# An antibody Fv against a Bacteroidota demethylase

A glutamate near the N terminus of this Bacteroidota demethylase is held by both backbone and side chain, with three antibody residues gathered around it. Its loop forms one part of the site, and a helical surface forms the other.

Target sequence: MAEIIENKKEFKVIKMSNVEVCSVFGGFGICDSCNRNSDEGYYVAVLNLWYCERCYQSFLETATNYPEDGNIEEMNFQNVLKHLELLKQ

Starting Fv: VH: QVQLVQSGAEVKKPGASVKVSCKASGYNITHHSIHWVRQAPGQGLEWMGRILAADDDTKYAPRLQDRVTMTRDTSTSTVYMELSSLRSEDTAVYYCARLILSWLSDDYWGQGTTVTVSS VL: DVVMTQSPLSLPVTLGQPASISCKSSQSLVYFYGRSYLNWFQQRPGQSPRRLIYEASNRDSGVPDRFSGSGSGTDFTLKISRVEAEDVGVYYCMQYLEKPYTFGQGTRLEIK

Here is the predicted structure of the unmutated complex.
Amino acid sequence: MAEIIENKKEFKVIKMSNVEVCSVFGGFGICDSCNRNSDEGYYVAVLNLWYCERCYQSFLETATNYPEDGNIEEMNFQNVLKHLELLKQ
Amino acid sequence: QVQLVQSGAEVKKPGASVKVSCKASGYNITHHSIHWVRQAPGQGLEWMGRILAADDDTKYAPRLQDRVTMTRDTSTSTVYMELSSLRSEDTAVYYCARLILSWLSDDYWGQGTTVTVSS
Amino acid sequence: DVVMTQSPLSLPVTLGQPASISCKSSQSLVYFYGRSYLNWFQQRPGQSPRRLIYEASNRDSGVPDRFSGSGSGTDFTLKISRVEAEDVGVYYCMQYLEKPYTFGQGTRLEIK
């Protein structure tokens, strides 16, 4: 089940299964960083990308949250939430 | 599924400390913050702060930051709120809550813990 | 801190009649992408609070459609189209744009 995940850098993140990400975006549930198949992953809204666990943790360690990205991040986050809502109906 | 179960009622004297526990089940506590909200008798809700268990990251309400400490034990899926230098105005029901900002999941609240501060 | 002001603080209503609760914030709650960072909570007697409305106007799952939220910016309204006995309790608005999160004083709804 999709799940909003909090982090100390306050990025907007949704944990999504392979099936859920394929349903929202199409494709085969491949990590957008390392190109490996993954059963579970993390949609990183500021990037509009889906990462496996390892790549997500690396992103959290190295990334900086810039305030000027907030509008794009929120738009991406809300679009994915809307698609997930429609899939649950 | 998701449950937050709090420790039992406490009676304390002014100047003492109280530590309330909140045990989470049905989800991985490292994924979400636990917030603490209190309600004095006949009064409204007051946000006290939150802890993000994944990295022990805390944010406290400025009114309380000198007296409140939030901690976690990920091995038992439990968070704690400790309030020191108690005064009679700290008499309240204390709630832990997992607050979600969207439809994707409901908010979840503990049952509340009554703390009475009296001499 | 963002100050949230509710009115009325006490709201006696006849069963079957509408109710309306106002909530005002000391600053705009609209931020990125035009979202309103305002939730409404219901607290029935002796119970923990529960969320009714998220993002000013969206009903949570399982909330009856007689409840509706509206407003944007600094002025928000919760309406109950036909009050039922189970609606007795205290209603709170809460902003979550900035920490500390802050609640309105609460509106106590009673059947008269």
């Amino acid at each position: 089940m999709a799940e909003i995940i909090e982090n100390k850098k306050e990025f907007k993140v949704i944990k999504m299964s392979n099936v859920e990400v394929c349903s929202v975006f199409g494709g085969f549930g491949i990590c957008d960083s390392c190109n490996r198949n993954s059963d579970e992953g993390y949609y990183v809204a500021v990037l509009n990308l889906w990462y496996c666990e390892r790549c997500y943790q690396s992103f959290l360690e190295t990334a900086t949250n810039y305030p000027e990205d907030g509008n794009i991040e929120e738009m991406n986050f809300q679009n994915v939430l809307k698609h997930l809502e429609l899939l649950k109906q | 599924q998701v449950q937050l179960v709090q420790s039992g009622a406490e009676v304390k004297k002014p100047g003492a400390s109280v530590k309330v526990s909140c045990k989470a089940s049905g989800y991985n506590i490292t994924h979400h913050s636990i917030h603490w909200v209190r309600q004095a008798p006949g009064q409204g809700l007051e946000w006290m702060g939150r802890i993000l268990a994944a990295d022990d990251d805390t944010k406290y309400a400025p009114r309380l930051q000198d007296r409140v400490t939030m901690t976690r034990d990920t091995s038992t899926s439990t968070v704690y709120m400790e309030l020191s230098s108690l005064r009679s105005e700290d008499t309240a029901v204390y709630y832990c809550a997992r607050l979600i900002l969207s439809w994707l999941s409901d908010d979840y609240w503990g049952q509340g813990t009554t703390v009475t501060v009296s001499s | 801190d963002v100050v949230m002001t509710q009115s009325p603080l006490s709201l006696p209503v006849t069963l079957g009649q509408p109710a309306s609760i106002s909530c005002k914030s000391s600053q705009s709650l609209v931020y990125f992408y035009g979202r309103s960072y305002l939730n409404w909570f219901q607290q029935r007697p002796g119970q923990s609070p529960r969320r009714l409305i998220y993002e000013a106007s969206n009903r949570d799952s399982g909330v009856p459609d007689r409840f509706s939220g509206s407003g944007s910016g600094t002025d928000f309204t919760l309406k109950i189209s036909r009050v039922e006995a189970e609606d007795v309790g205290v209603y709170y608005c809460m902003q979550y744009l900035e920490k500390p999160y802050t609640f309105g004083q609460g509106t106590r709804l009673e059947i008269k």

All structures and binding changes here come from a model's prediction of each interface, not from measurement. Numbering is sequential along each chain. Antibody residues are marked VH or VL, and unmarked residues belong to the target.

The glutamate is Glu6, which hydrogen-bonds to VH His31 and VH Ser33 and rests against VH Leu52. CDR-H3 reaches the helical face from Leu81 to Lys88, while CDR-L1 covers Gly70 to Gln78. Each variant is compared with the parent sequence, the best design up to that point.

## The N-terminal loop and the helical face

VH His31Gly + VL Phe32Leu leaves computed binding about level. Glycine gives up the histidine's contacts with Glu3 and Ile5 but retains the backbone hydrogen bond to Glu6, which needs no side chain. Leucine covers Gly70, Asn71 and Glu74 as phenylalanine does. These preserved contacts may explain the tolerance, although neighboring hydrogen bonds to Ile4 and Asn71 lapse. Neither change is kept.

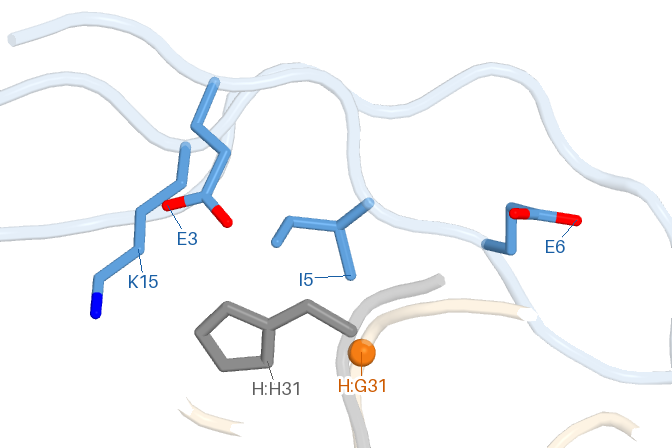
VH His31Gly, with the old side chain gray, the new one orange, and target Glu3, Ile5, Glu6 and Lys15 blue. Throughout, dashed lines are the polar contacts of just the one model drawn; only those that persist from model to model count as bonds in the text.

With VH Leu52Asn + VH Trp103Tyr, predicted affinity is far lower. In the parent, the leucine lies along Glu6, Asn7 and Lys8, and the tryptophan spans Leu81, Leu84, Glu85 and Lys88. The variant cannot be placed reliably, so the loss of nonpolar surface at both positions is only a plausible cause.

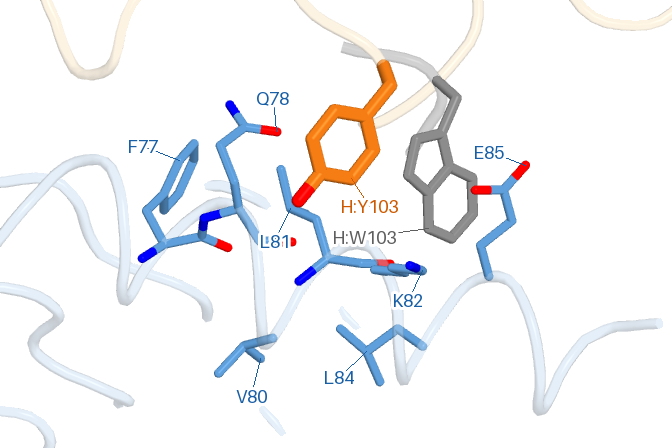
VH Trp103Tyr laid onto the parent's pose, near Leu81, Leu84 and Glu85.

VH Trp103Asn + VL Tyr33Lys is strongly disfavored by the calculation. A small amide replaces the indole on the leucine patch, and a flexible cation replaces the ring against Glu74, Met75 and Gln78. No dependable complex emerges, and either missing aromatic group could be responsible.

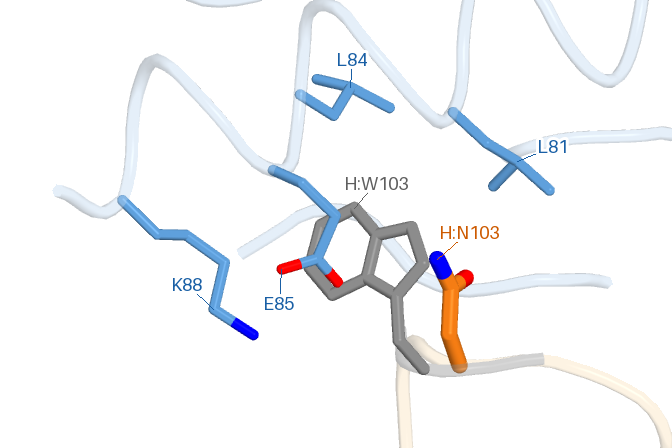
VH Trp103Asn beside Leu81, Leu84, Glu85 and Lys88.

## CDR-H3 and the neighboring VL loops

Computed binding goes up with VH Leu104Asp + VH Ser105Asn. The leucine's contacts with Ala2, Glu3, Ile4 and Leu81 disappear, and neither new residue touches the target consistently. Elsewhere, VH Trp103 gains a hydrogen bond to Glu85, and VL Phe32 trades Glu74 for Pro67. The benefit may be indirect and cannot be assigned to either change. Both enter the parent sequence.

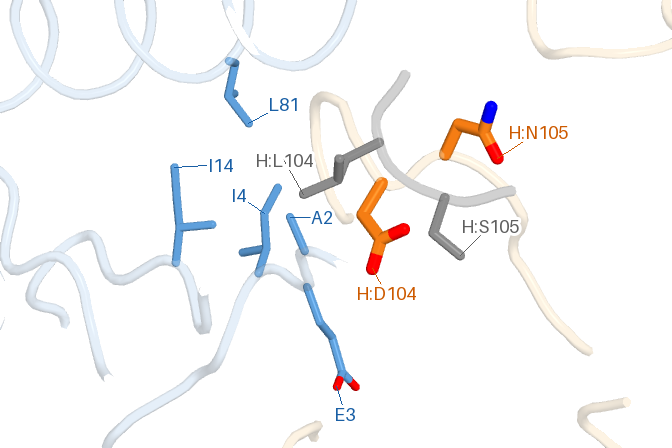
VH Leu104Asp + VH Ser105Asn near Ala2, Glu3, Ile4 and Leu81.

VL Glu55Ser underperforms badly in silico. The original glutamate only grazes Gln78, yet with serine the model finds no convincing binding mode. So slight a contact does not explain the result.

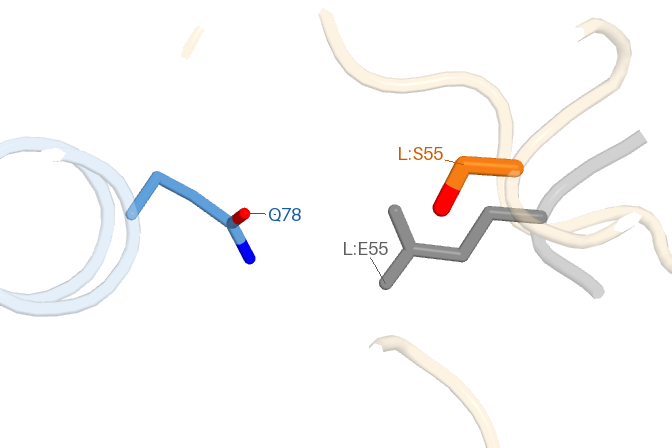
VL Glu55Ser next to Gln78.

The pair VH Trp103Phe + VL Phe32Arg is far inferior by the score. Phenylalanine lacks the indole NH that can donate a hydrogen bond to Glu85, while arginine brings a charge where a ring lies over Pro67, Gly70 and Asn71. Either could matter, but the variant's geometry is too uncertain to tell.

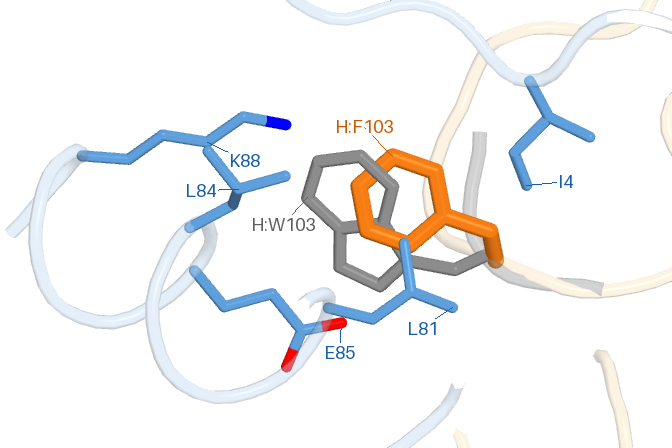
VH Trp103Phe among Ile4, Leu81, Leu84, Glu85 and Lys88.

## The charged residues from Lys8 to Lys12

VH Asp57Tyr sends computed binding sharply down. Tyrosine maintains the contact with Lys8 and adds packing and a hydrogen bond at Glu10, which also gains a salt bridge to VH Arg50. However, VH His31 releases Glu3, and VH Trp103 loses its bond to Glu85. Those losses, perhaps with the removal of a negative charge near Lys8, appear to outweigh the local gains.

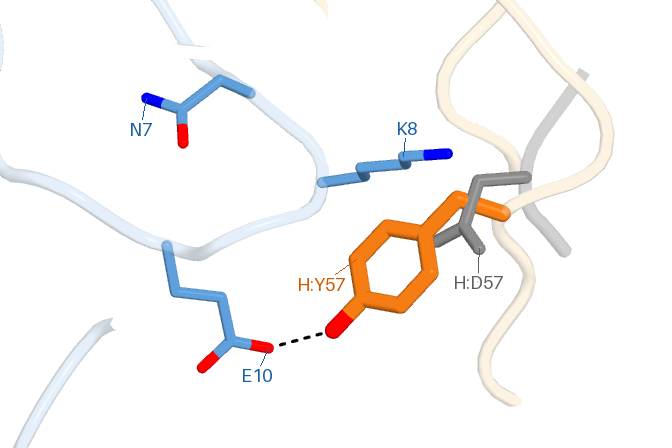
VH Asp57Tyr beside Asn7, Lys8 and Glu10.

For VL Tyr37Arg, predicted affinity is higher. The parent's tyrosine hydrogen-bonds to Lys12, whereas arginine sets a positive charge near that lysine, normally a liability. VL Tyr31 gains contact with Glu74, while VH Trp103 loses its Leu84 contact and its bond to Glu85. The contacts offer no clear reason for the improvement. The change joins the parent sequence.

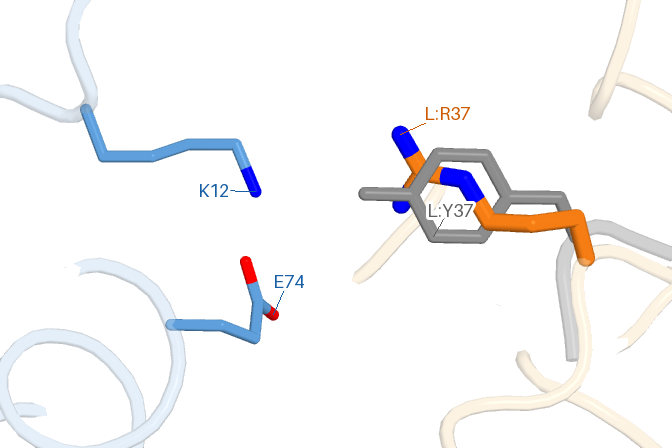
VL Tyr37Arg with Lys12 and Glu74.

## CDR-L1 and the helix around Asn71

The calculation heavily disfavors VL Tyr33Arg. Tyrosine lies across Glu74, Met75 and Gln78, with its backbone bonded to Asn71; arginine merely brushes Met75. VL Phe32 moves its contacts toward Glu74 and Met75, and VH loses packing at Glu3 and Lys8. Despite the nearby glutamate, this surface seems to suit a ring better than a cation.

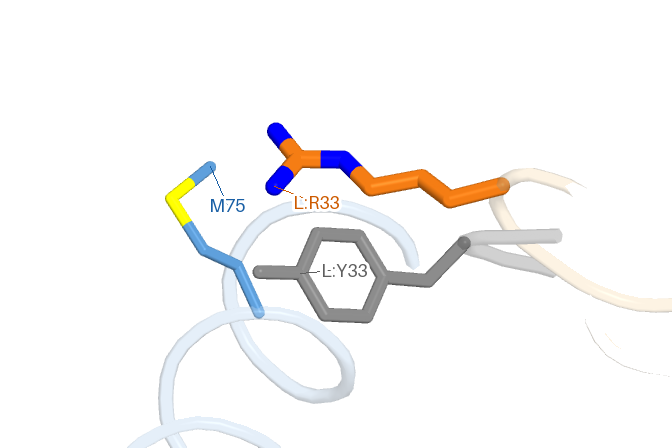
VL Tyr33Arg near Met75, with the parent laid onto the new pose.

VH Ile100His + VL Tyr33Phe lowers predicted affinity. Histidine settles against Ile4, which isoleucine hardly reaches. Phenylalanine retains Glu74 and Met75 but loses Gln78 and the backbone bond to Asn71. The tyrosine hydroxyl may help seat the loop, though its role cannot be separated from the VH change.

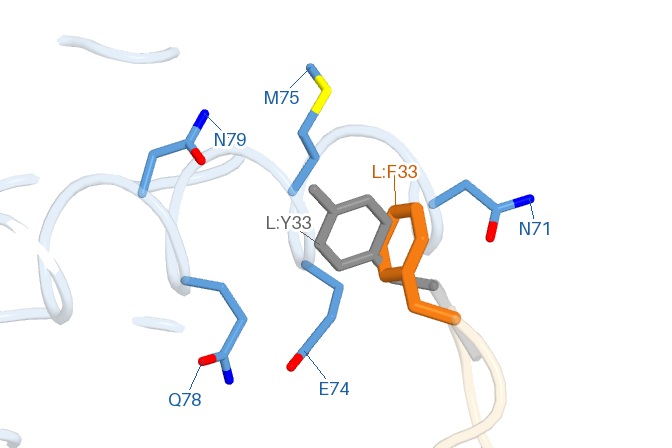
VL Tyr33Phe near Asn71, Glu74, Met75 and Gln78.

With VL Phe32Thr + VL Lys99Tyr, computed binding falls steeply. The changes remove the ring over Gly70 and Asn71 and the lysine's salt bridge to Glu10. No trustworthy arrangement is predicted, possibly because both parts of the site lose a contact at once.

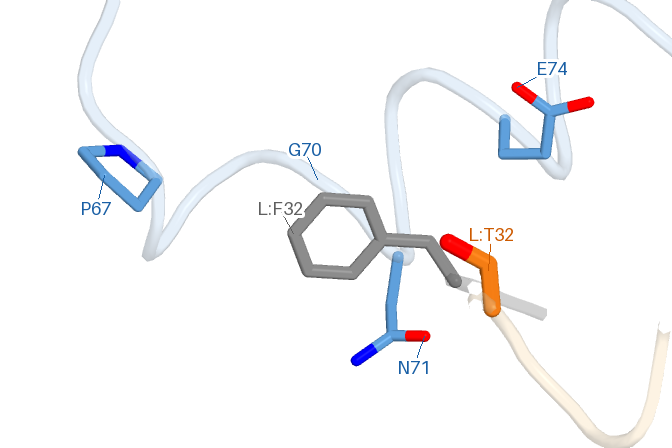
VL Phe32Thr laid onto the parent's pose, beside Pro67, Gly70, Asn71 and Glu74.

VL Phe32Met is inferior by a wide margin in the score. Methionine still covers Gly70 and Asn71 and also reaches Glu74, but VL Tyr31 loses Glu74 and VH His31 loses Glu3. Because leucine is tolerated here in an earlier pair, aromaticity alone is an unlikely explanation. The more flexible methionine may position the loop less well.

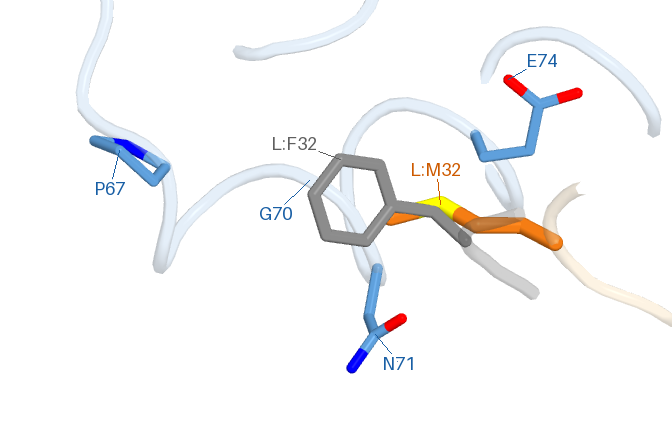
VL Phe32Met with Pro67, Gly70, Asn71 and Glu74.

VH Trp103Phe + VL Phe32Tyr underperforms the parent in silico. Phenylalanine preserves the tryptophan's current contacts, Ile4 and Leu81, and adds Glu85. Tyrosine stays on Gly70 and Asn71 and hydrogen-bonds to the Pro67 backbone. These contacts do not account for the decline, which shows that added interactions need not improve an interface.

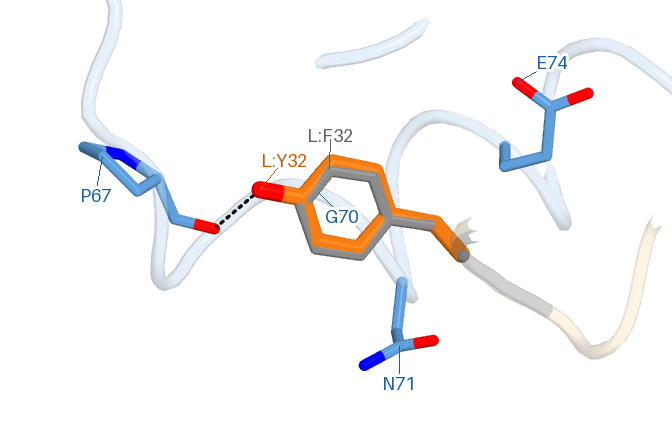
VL Phe32Tyr near Pro67, Gly70 and Asn71.

Predicted affinity is much lower for VH Asp57Ala + VL Tyr31Asp. Alanine removes the carboxylate beside Lys8, and aspartate puts one where a ring leans on Glu74. Lost attraction and new repulsion are both reasonable suspects, but there is no reliable structure to check them against.

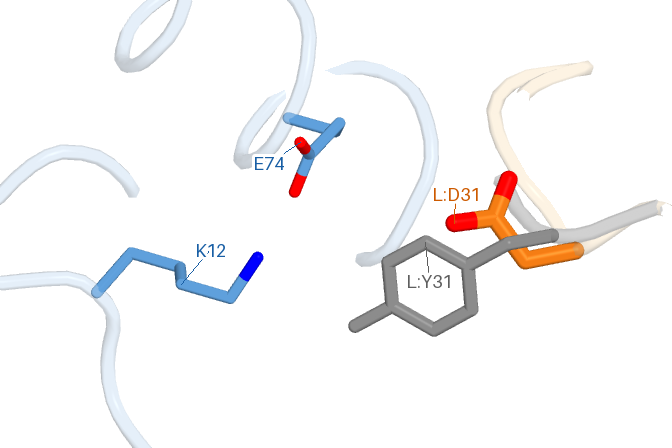
VL Tyr31Asp laid onto the parent's pose, with Lys12 and Glu74.

## The VH loops along Ala2 to Lys8

VH Leu52Tyr is strongly disfavored by the calculation. Like leucine, tyrosine contacts Glu6, Asn7 and Lys8, and it adds a hydrogen bond to the Glu6 backbone. The Fv shifts, however, parting VH His31 from Glu3 and VH Asp57 from Lys8. The ring is probably too bulky for the parent's arrangement.

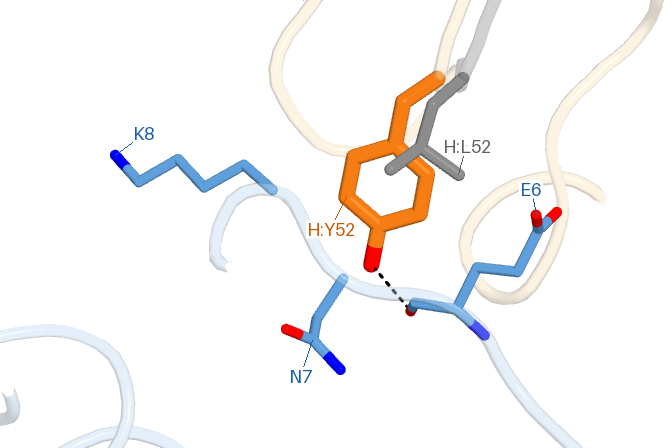
VH Leu52Tyr against Glu6, Asn7 and Lys8.

Computed binding goes far down with VH His31Asp + VH Ser33Ala. Aspartate would face Glu3 with a like charge where histidine offers a hydrogen bond, and alanine lacks the hydroxyl that bonds to Glu6. The model settles on no clear placement, so this mismatch with the acidic loop remains an inference.

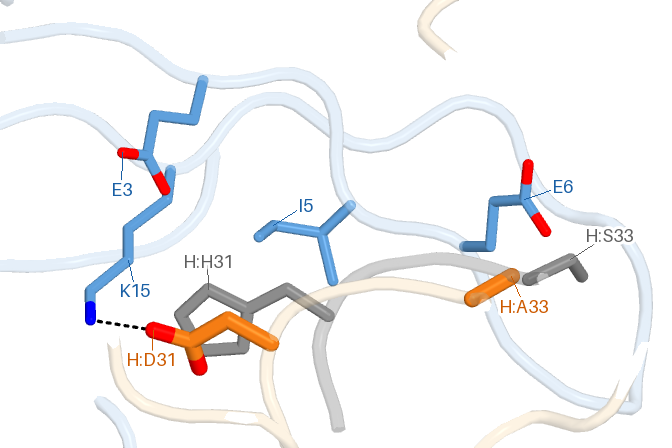
VH His31Asp + VH Ser33Ala near Glu3, Ile5 and Glu6.

VH Asp104Leu + VL Arg35Ile outperforms the parent in silico. Restoring leucine removes a negative charge near Glu85 and recovers packing against Ala2, Glu3, Ile4 and Leu81. VH Asn105 now bonds to the backbone of Ile4, as VH Trp103 leaves that residue. Isoleucine keeps the arginine's contact with Glu74 but gives up Gln78. Better nonpolar fit in CDR-H3 is a plausible reason, though neither change is tested alone. Both are kept.

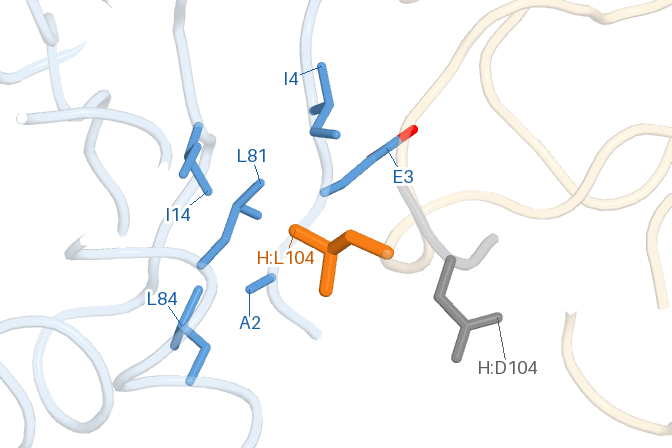
VH Asp104Leu near Ala2, Glu3, Ile4 and Leu81, with the parent laid onto the new pose.

## The whole interface

This variant is the best overall, with far higher predicted affinity than the starting Fv and a confidently modelled interface. Its net changes are VH Ser105Asn + VL Arg35Ile + VL Tyr37Arg.

Final Fv: VH: QVQLVQSGAEVKKPGASVKVSCKASGYNITHHSIHWVRQAPGQGLEWMGRILAADDDTKYAPRLQDRVTMTRDTSTSTVYMELSSLRSEDTAVYYCARLILSWLNDDYWGQGTTVTVSS VL: DVVMTQSPLSLPVTLGQPASISCKSSQSLVYFYGISRLNWFQQRPGQSPRRLIYEASNRDSGVPDRFSGSGSGTDFTLKISRVEAEDVGVYYCMQYLEKPYTFGQGTRLEIK

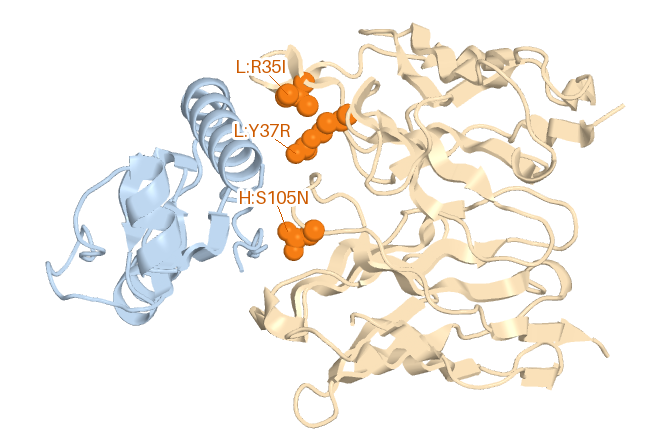
The final complex, with the target pale blue, the Fv pale orange, and side chains that differ from the start as orange spheres.

Along the target's N-terminal loop, the predictions favor hydrogen-bonding partners: VH His31 and VH His32 for Glu3, VH Ser33 for Glu6, and VH Asn105 for the Ile4 backbone. Of these, VH His31 proves dispensable in one pairing. A compact VH Leu52, an acidic VH Asp57 beside Lys8 and a basic VL Lys99 opposite Glu10 complete this side.

On the helical surface, they favor a large aromatic at VH Trp103, a nonpolar VH Leu104 bridging Ile4 and Leu81, and rings at VL Tyr31, VL Phe32 and VL Tyr33, with VL Ile35 beside Glu74. VL Arg37 and VL Glu55 are also preferred, although each sits near a like charge.

The clearest things to avoid are tyrosine at VH 52 or VH 57, methionine at VL 32, arginine at VL 33 and serine at VL 55. Every pair that replaces VH Trp103 is disfavored too. In these predictions, an extra local hydrogen bond seldom pays when it disturbs contacts elsewhere on the site.